Reviewing a minibinder against phosphinothricin acetyltransferase

The target is phosphinothricin acetyltransferase from Streptomyces.

Target sequence: MHEIYETAVELVPAITDDLPGIVAIQNHTAATSHARFATRPHRMEERRDWFAQFAETGPYRMLVARRGNQVLGYACSQCYRDQDAFRETVEVSIGLGEDSRGQGLGTALYRALFGLLADEPVHVALAGIALPNDVSVALHRKFGFAEIGTFNEYAVKNGQYLSSLWMQRLQSTPFPGPDRSCLLP

Starting binder: MTIDEQIRQVIQQLVDRGYIVIQPLVGPPEVEIPKPDGSPPDPEAIALRDRLRALLIEKRRRQ

Folding the sequences together gives this model.
Amino acid sequence: MHEIYETAVELVPAITDDLPGIVAIQNHTAATSHARFATRPHRMEERRDWFAQFAETGPYRMLVARRGNQVLGYACSQCYRDQDAFRETVEVSIGLGEDSRGQGLGTALYRALFGLLADEPVHVALAGIALPNDVSVALHRKFGFAEIGTFNEYAVKNGQYLSSLWMQRLQSTPFPGPDRSCLLP
Amino acid sequence: MTIDEQIRQVIQQLVDRGYIVIQPLVGPPEVEIPKPDGSPPDPEAIALRDRLRALLIEKRRRQ
Repeated sequence: MHEIYETAVELVPAITDDLPGIVAIQNHTAATSHARFATRPHRMEERRDWFAQFAETGPYRMLVARRGNQVLGYACSQCYRDQDAFRETVEVSIGLGEDSRGQGLGTALYRALFGLLADEPVHVALAGIALPNDVSVALHRKFGFAEIGTFNEYAVKNGQYLSSLWMQRLQSTPFPGPDRSCLLP
Repeated sequence: MTIDEQIRQVIQQLVDRGYIVIQPLVGPPEVEIPKPDGSPPDPEAIALRDRLRALLIEKRRRQ
């Protein structure tokens, strides 16, 4: 049982009570930067539906960094596409409160997230990073993501065309048996 | 002071000096030194981290 030290930042699985804090970070980032493409504040009802995909087991996880009841940041692995062929592919995302940046919290959240995912059937993690964002690119590179390519000017927000760098991390998940060896050259 | 009160005090001192103390999913609180921006650590932060580690070892020993 963890002892609660009030000024420490807890890394924990998100619960429903965390959702307003998570959404506040998402909406603030969208309103003040290019880093999220949402052109309007998220509605809470839609975010509750979105949040329902995350669980305490399996490939779809949501972690928060919390001090007391305040959400300082989040990291998640979410379904990339609802099609069986992508069942071992996740899209990861991380968001930090403005006052929580520059303190190693992103590294801590991703370390915890990928620690959990190491025991799950995840083969690929994908990240789309709105450019420019050298901090996010450096963080993803630190966690073994390789740059795949840039979708140039494929989004429109506030009269500007925006680009994303897509990055990929292949996880070394042990094959469960010899059958998978027949799929490789 | 109880060992938990000593731990809280050391954590507060690290936070007051601009360090973040993380309570991970599993295991005791940690602090990352140096800071992520590459700033060199001050000697008091190193001493506080070392004291935190010693207090946490002592707490585990008493359990």

Every structure and effect on binding here is a computed prediction, presumably a reasonable guess, and none has been measured.

The first design carries L25V, and in a word, its predicted binding is worse. The binder's Leu25 sits in a loop, rests against the target's Leu11, Val12, Ala112 and Leu116, and makes a backbone hydrogen bond to its His2. With valine, the binder cannot be placed reliably. The shorter side chain may fail to reach across this hydrophobic patch.

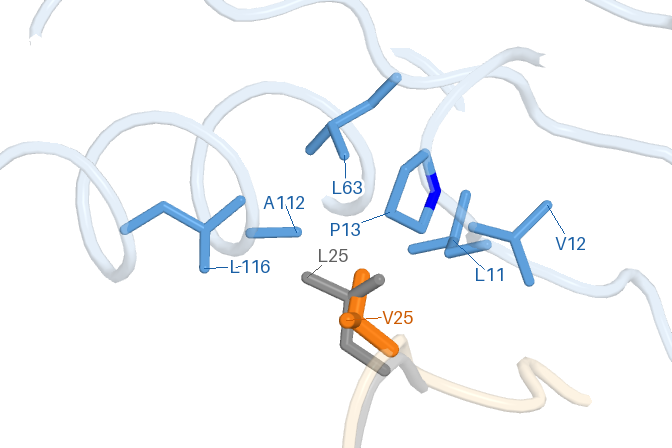
L25V near target Leu11, Val12, Ala112 and Leu116, with the old side chain in gray, the new one in orange and target residues in blue. These views use one predicted model apiece and draw its polar contacts as dashes; the description keeps to bonds found in a majority of the models.

When P29S goes into the starting binder, predicted affinity holds. The loop proline touches the target's Tyr5, whereas serine finds no lasting partner, and a few packing contacts change elsewhere. The proline's contact seems dispensable, but with nothing gained, the start remains the best design so far.

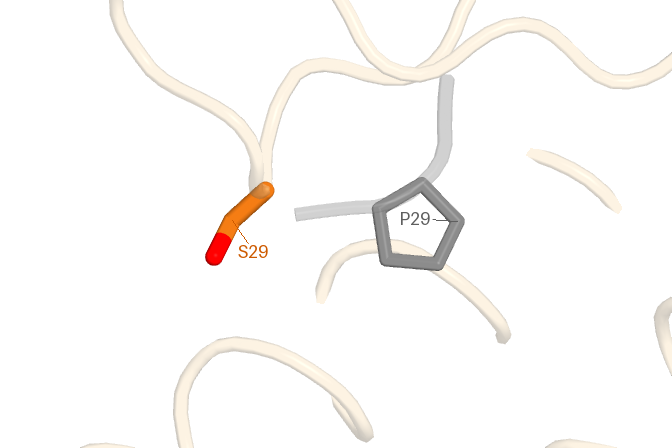
P29S, with the old binder laid onto the new pose and no target residue near enough to draw.

Once V21I is introduced, the design is expected to bind more weakly. Val21, in the binder's first strand, pairs backbone to backbone with the target's Val9. Isoleucine could in principle make the same hydrogen bond, yet no dependable complex emerges. Perhaps there is little room for extra bulk where the strands meet.

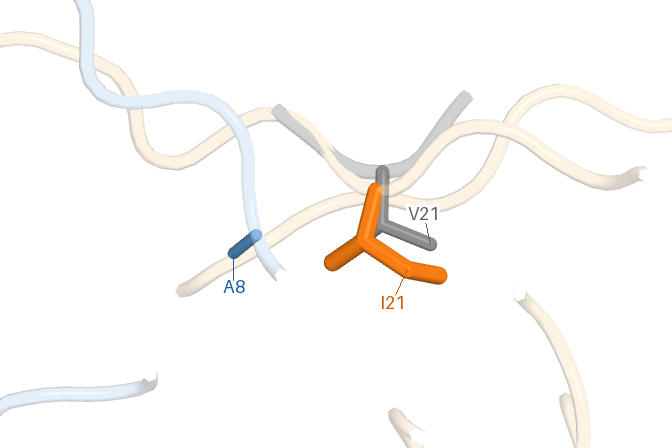
V21I beside target Ala8.

For I11K, the predicted call is no real change in binding. Ile11, on the binder's first helix, lies against the target's Tyr5 and Thr7, while lysine only grazes its Ala8. The binder shifts, losing other contacts with target Tyr5 but gaining some with target Glu10, Leu11 and Leu105. These may offset each other, and the swap is not kept.

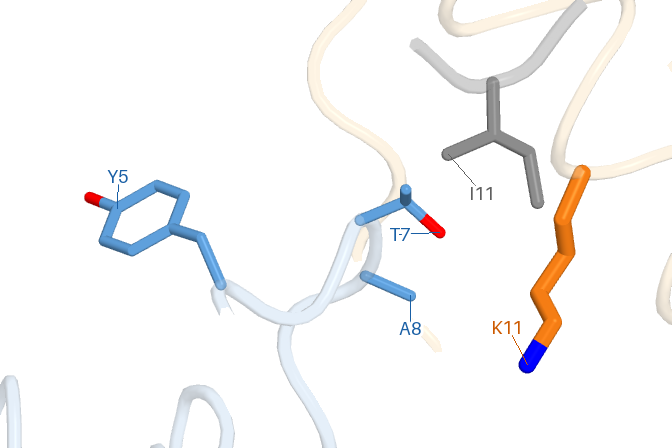
I11K with target Tyr5, Thr7 and Ala8.

Summed up in a word, the prediction for G27Y is worse. The binder's Gly27 just brushes the target's His2, and the tyrosine version has no convincing placement. The loop may need a backbone shape that glycine allows, or may lack space for a ring.

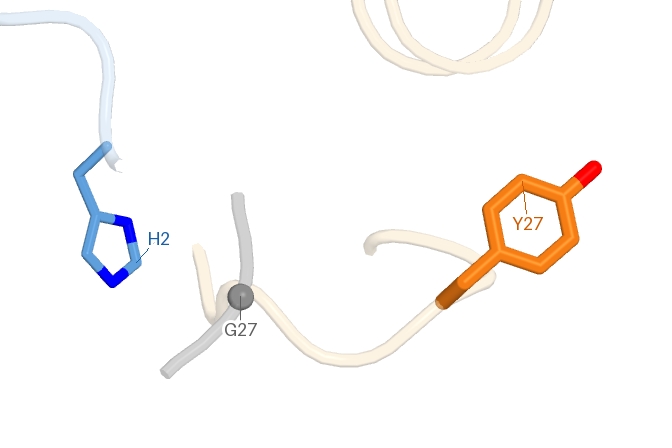
G27Y near target His2, with the variant laid onto the earlier design's pose.

With I20E in the binder, computed affinity stays about level. The loop isoleucine contacts the target's Val9, Gln103 and Leu105. Glutamate keeps Gln103 and forms a salt bridge with target Arg67, while binder Arg8 gains another with target Glu6. Charge pairing appears to make up for the lost hydrophobic packing, and Ile20 stays.

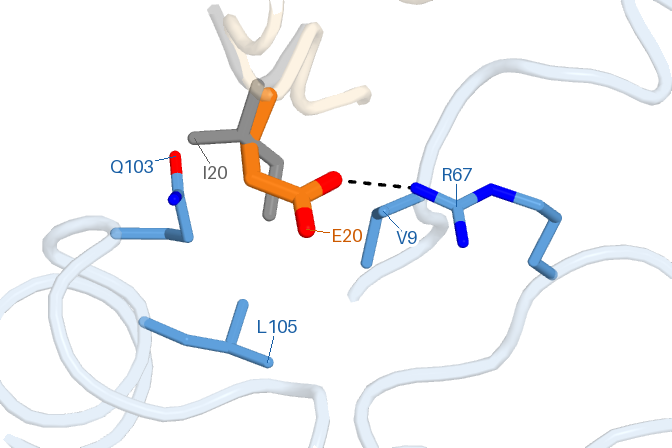
I20E among target Val9, Arg67, Gln103 and Leu105.

Introducing V21M makes a weaker binder in the prediction. Where valine shares a backbone hydrogen bond with the target's Val9, methionine leaves the binding arrangement uncertain. Both larger hydrophobic replacements fare worse, which suggests that this strand position suits a compact side chain.

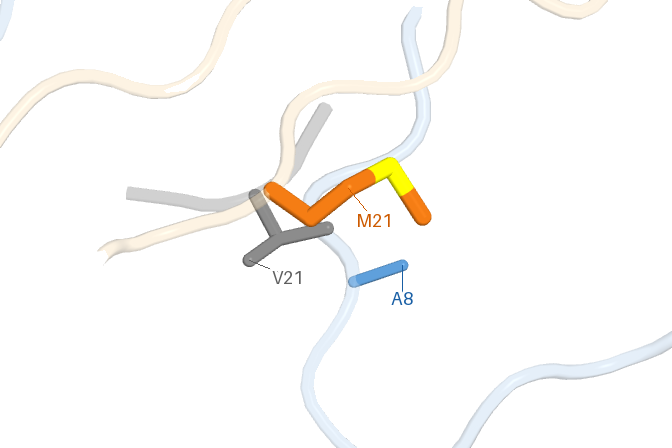
V21M beside target Ala8.

Next is R8Q, and the predicted call is that binding is essentially unchanged. Arg8, on the binder's first helix, only skims the target's Ile4 and Tyr5. Glutamine settles against target Tyr5 and Glu6 and hydrogen bonds to the latter's backbone. Packing on target Thr7 and Glu10 is lost elsewhere, possibly cancelling the gain. The start is still the best design so far.

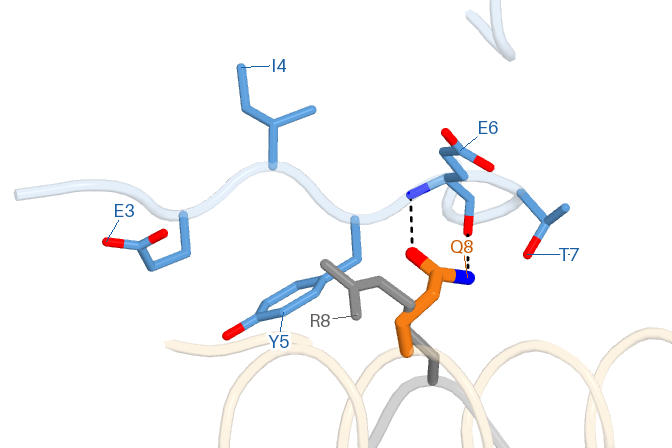
R8Q along the target stretch from Glu3 to Thr7.

In short, Q12D is predicted to be far better. Both glutamine and aspartate, on the binder's first helix, make only glancing contact with the target's Thr7. The binder repositions, however: its Ile22, Pro24 and Leu25 pick up target Leu105, Leu11 and Glu10 respectively, while its Ile11, Ile20 and Leu25 let go of target Thr7, Val9 and Leu11. The new seating may matter, but the local contact does not explain so large a gain. This becomes the best design so far, and Asp12 is carried forward.

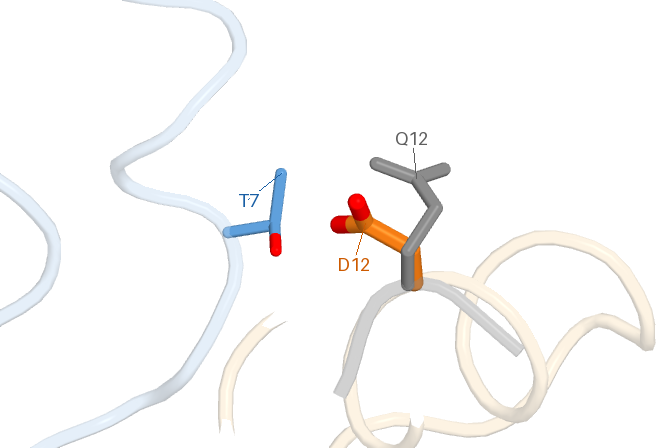
Q12D near target Thr7, with the old binder laid onto the new pose.

When D50Y is added to that design, predicted affinity falls sharply. Neither residue at this site on the binder's second helix holds a contact with the target. The pose nevertheless moves, and binder Pro24 and Leu25 lose target Leu11 and Glu10, although binder Asp12 gains a hydrogen bond to target Thr7. The effect is presumably indirect, perhaps through the binder's own fold.

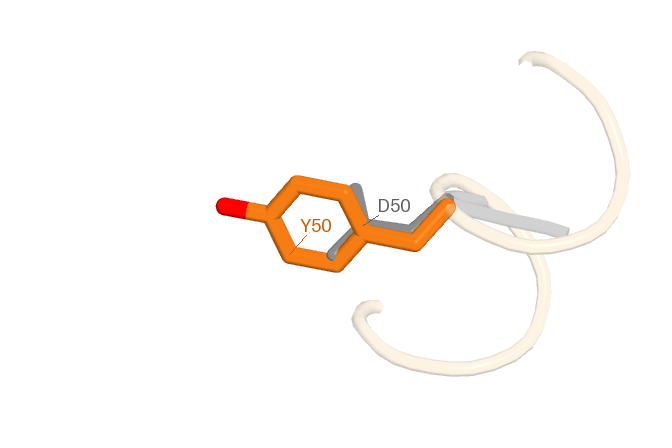
D50Y, with the old binder laid onto the new pose and no target residue within drawing range.

Once Q23Y is in place, the modelled binder is neither tighter nor weaker. This strand position keeps its backbone hydrogen bonds to the target's Val9 and Leu11, and the ring adds packing against its Val9 and Glu10. The accompanying shift costs contacts with target Ala8 and Gln103, apparently an even trade, so the swap is dropped.

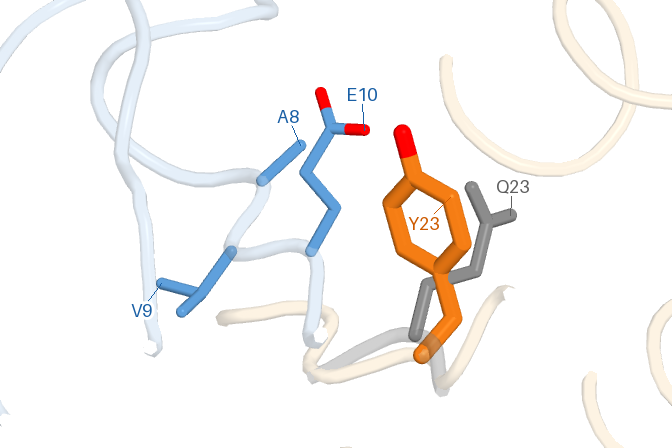
Q23Y with target Ala8, Val9 and Glu10.

For D50R, the predicted call is reduced binding. The binder's Asp50 has no stable target partner, and arginine scarcely reaches the target's Pro185. The contacts do not account for the loss, though two unfavorable replacements hint that aspartate serves a role within the binder.

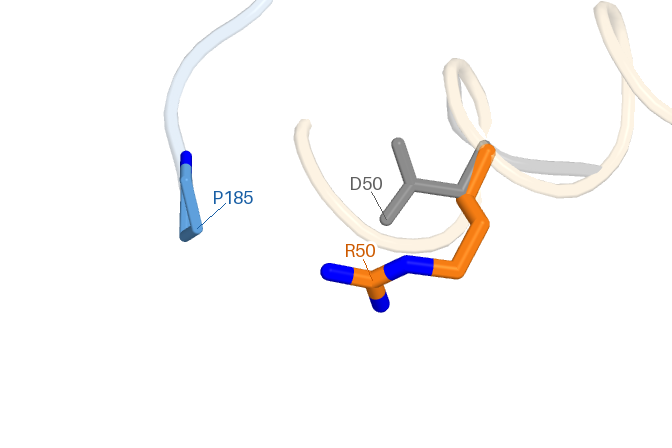
D50R near target Pro185, with the old binder laid onto the new pose.

The one-word forecast for P34L is worse. The binder's loop proline leans on the target's Gln103, and leucine touches both that residue and Gly104. Since the added contact does not help, proline's value may lie in stiffening the loop.

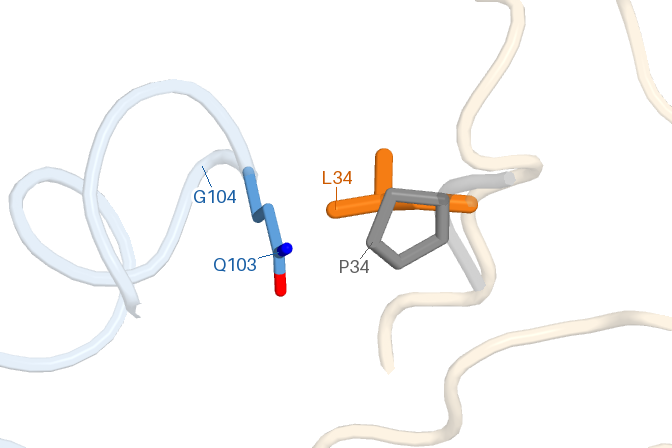
P34L against target Gln103 and Gly104.

Putting E32K into the binder lowers its expected affinity greatly. Glu32, on the binder's second strand, forms a salt bridge with the target's Arg111, and with lysine no trustworthy pose is found. The likely cause is that an attraction gives way to repulsion between positive charges.

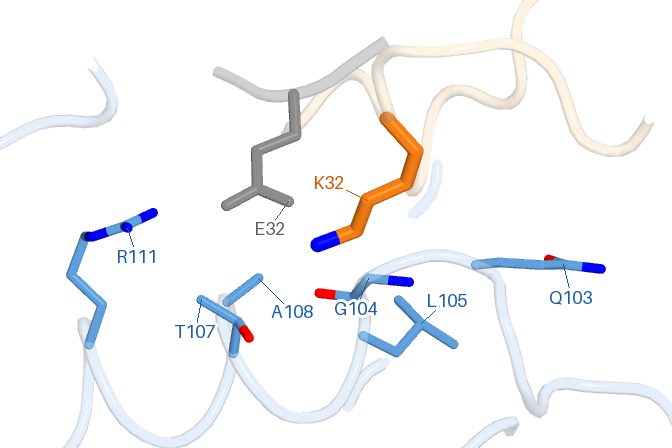
E32K near target Ala108 and Arg111, with the variant laid onto the earlier design's pose.

Once P24I is introduced, the design becomes a tighter binder by prediction. Both residues sit against the target's Leu11. Binder Ile22 gains contact with target Val9, while binder Pro28 and Pro34 lose target Gly115 and Gln103. Isoleucine generally suits a strand better than proline and restores a backbone NH, so it may steady the segment that pairs with the target. It joins Asp12 in the best design so far.

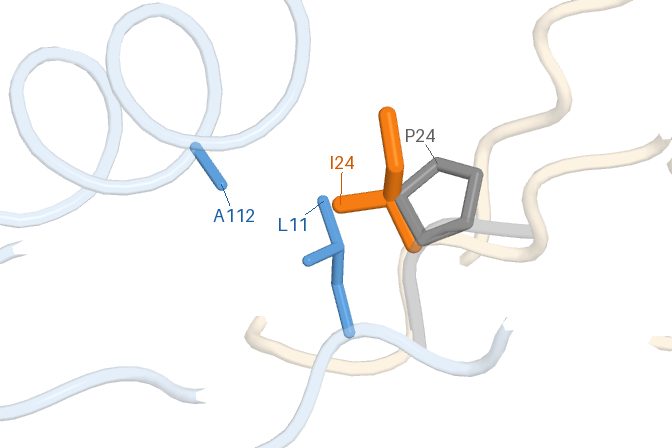
P24I with target Leu11 and Ala112.

On R17K, the predicted call is no appreciable effect on binding. Neither side chain, on the binder's first helix, engages the target consistently, and the positive charge is preserved. Arg17 stays.

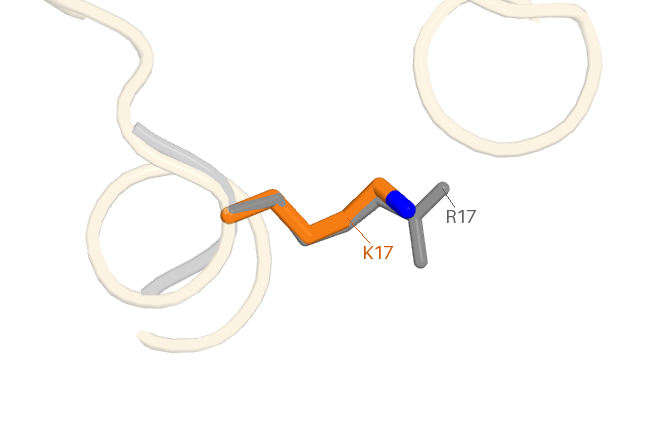
R17K, with no target residue close enough to show.

In a word, the computed result for Q23L is better. The backbone hydrogen bonds to the target's Val9 and Leu11 persist, and leucine adds packing against its Tyr5 and Ala8. Binder Asp4 regains a hydrogen bond to target Tyr5, though it also comes close to the like-charged target Glu3, and binder Ile22 loses target Val9. Tyrosine here contacts Val9 and Glu10 without benefit, so leucine may help by linking the strand to the target's N-terminal loop, with the caveat that the tyrosine design lacks Ile24. The swap is kept.

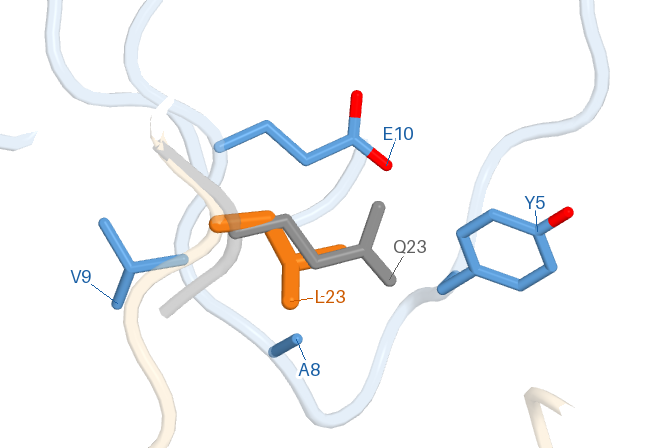
Q23L among target Tyr5, Ala8, Val9 and Glu10.

The best design overall is Q12D+P24I+Q23L, which has a confidently modelled interface and is predicted to bind far better than the start.

Final binder: MTIDEQIRQVIDQLVDRGYIVILILVGPPEVEIPKPDGSPPDPEAIALRDRLRALLIEKRRRQ

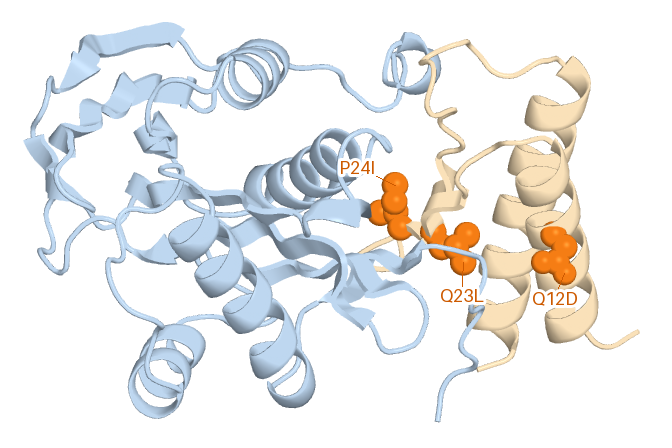
The whole final complex, with the target in pale blue, the binder in pale orange and the side chains of Q12D+P24I+Q23L as orange spheres.

The predictions favor a binder that lays a hydrophobic strand alongside the target's Val9 to Leu11, with backbone hydrogen bonds from binder positions 21, 23 and 25. On the binder, they prefer compact valine at 21, leucine at 23 to reach target Tyr5 and Ala8, isoleucine over proline at 24, and leucine over valine at 25. Binder Ile22 covers target Leu11, Leu105 and Ala108, and binder Val26 covers target Val12, Pro13, Leu63 and Leu116, though neither is tested by a swap.

Around that strand, the predictions favor an acidic residue at binder position 32 facing target Arg111, and a first helix lying along the target's N-terminal loop, with binder Asp12, which hydrogen bonds to target Thr7 in the final model. Binder positions 8, 11, 17, 20 and 29 each tolerate the one swap tried. The binder changes to avoid are extra bulk at 21 or 27, a shorter side chain at 25, a positive charge at 32, leucine in place of Pro34, and tyrosine or arginine in place of Asp50, even though that aspartate has no lasting contact with the target.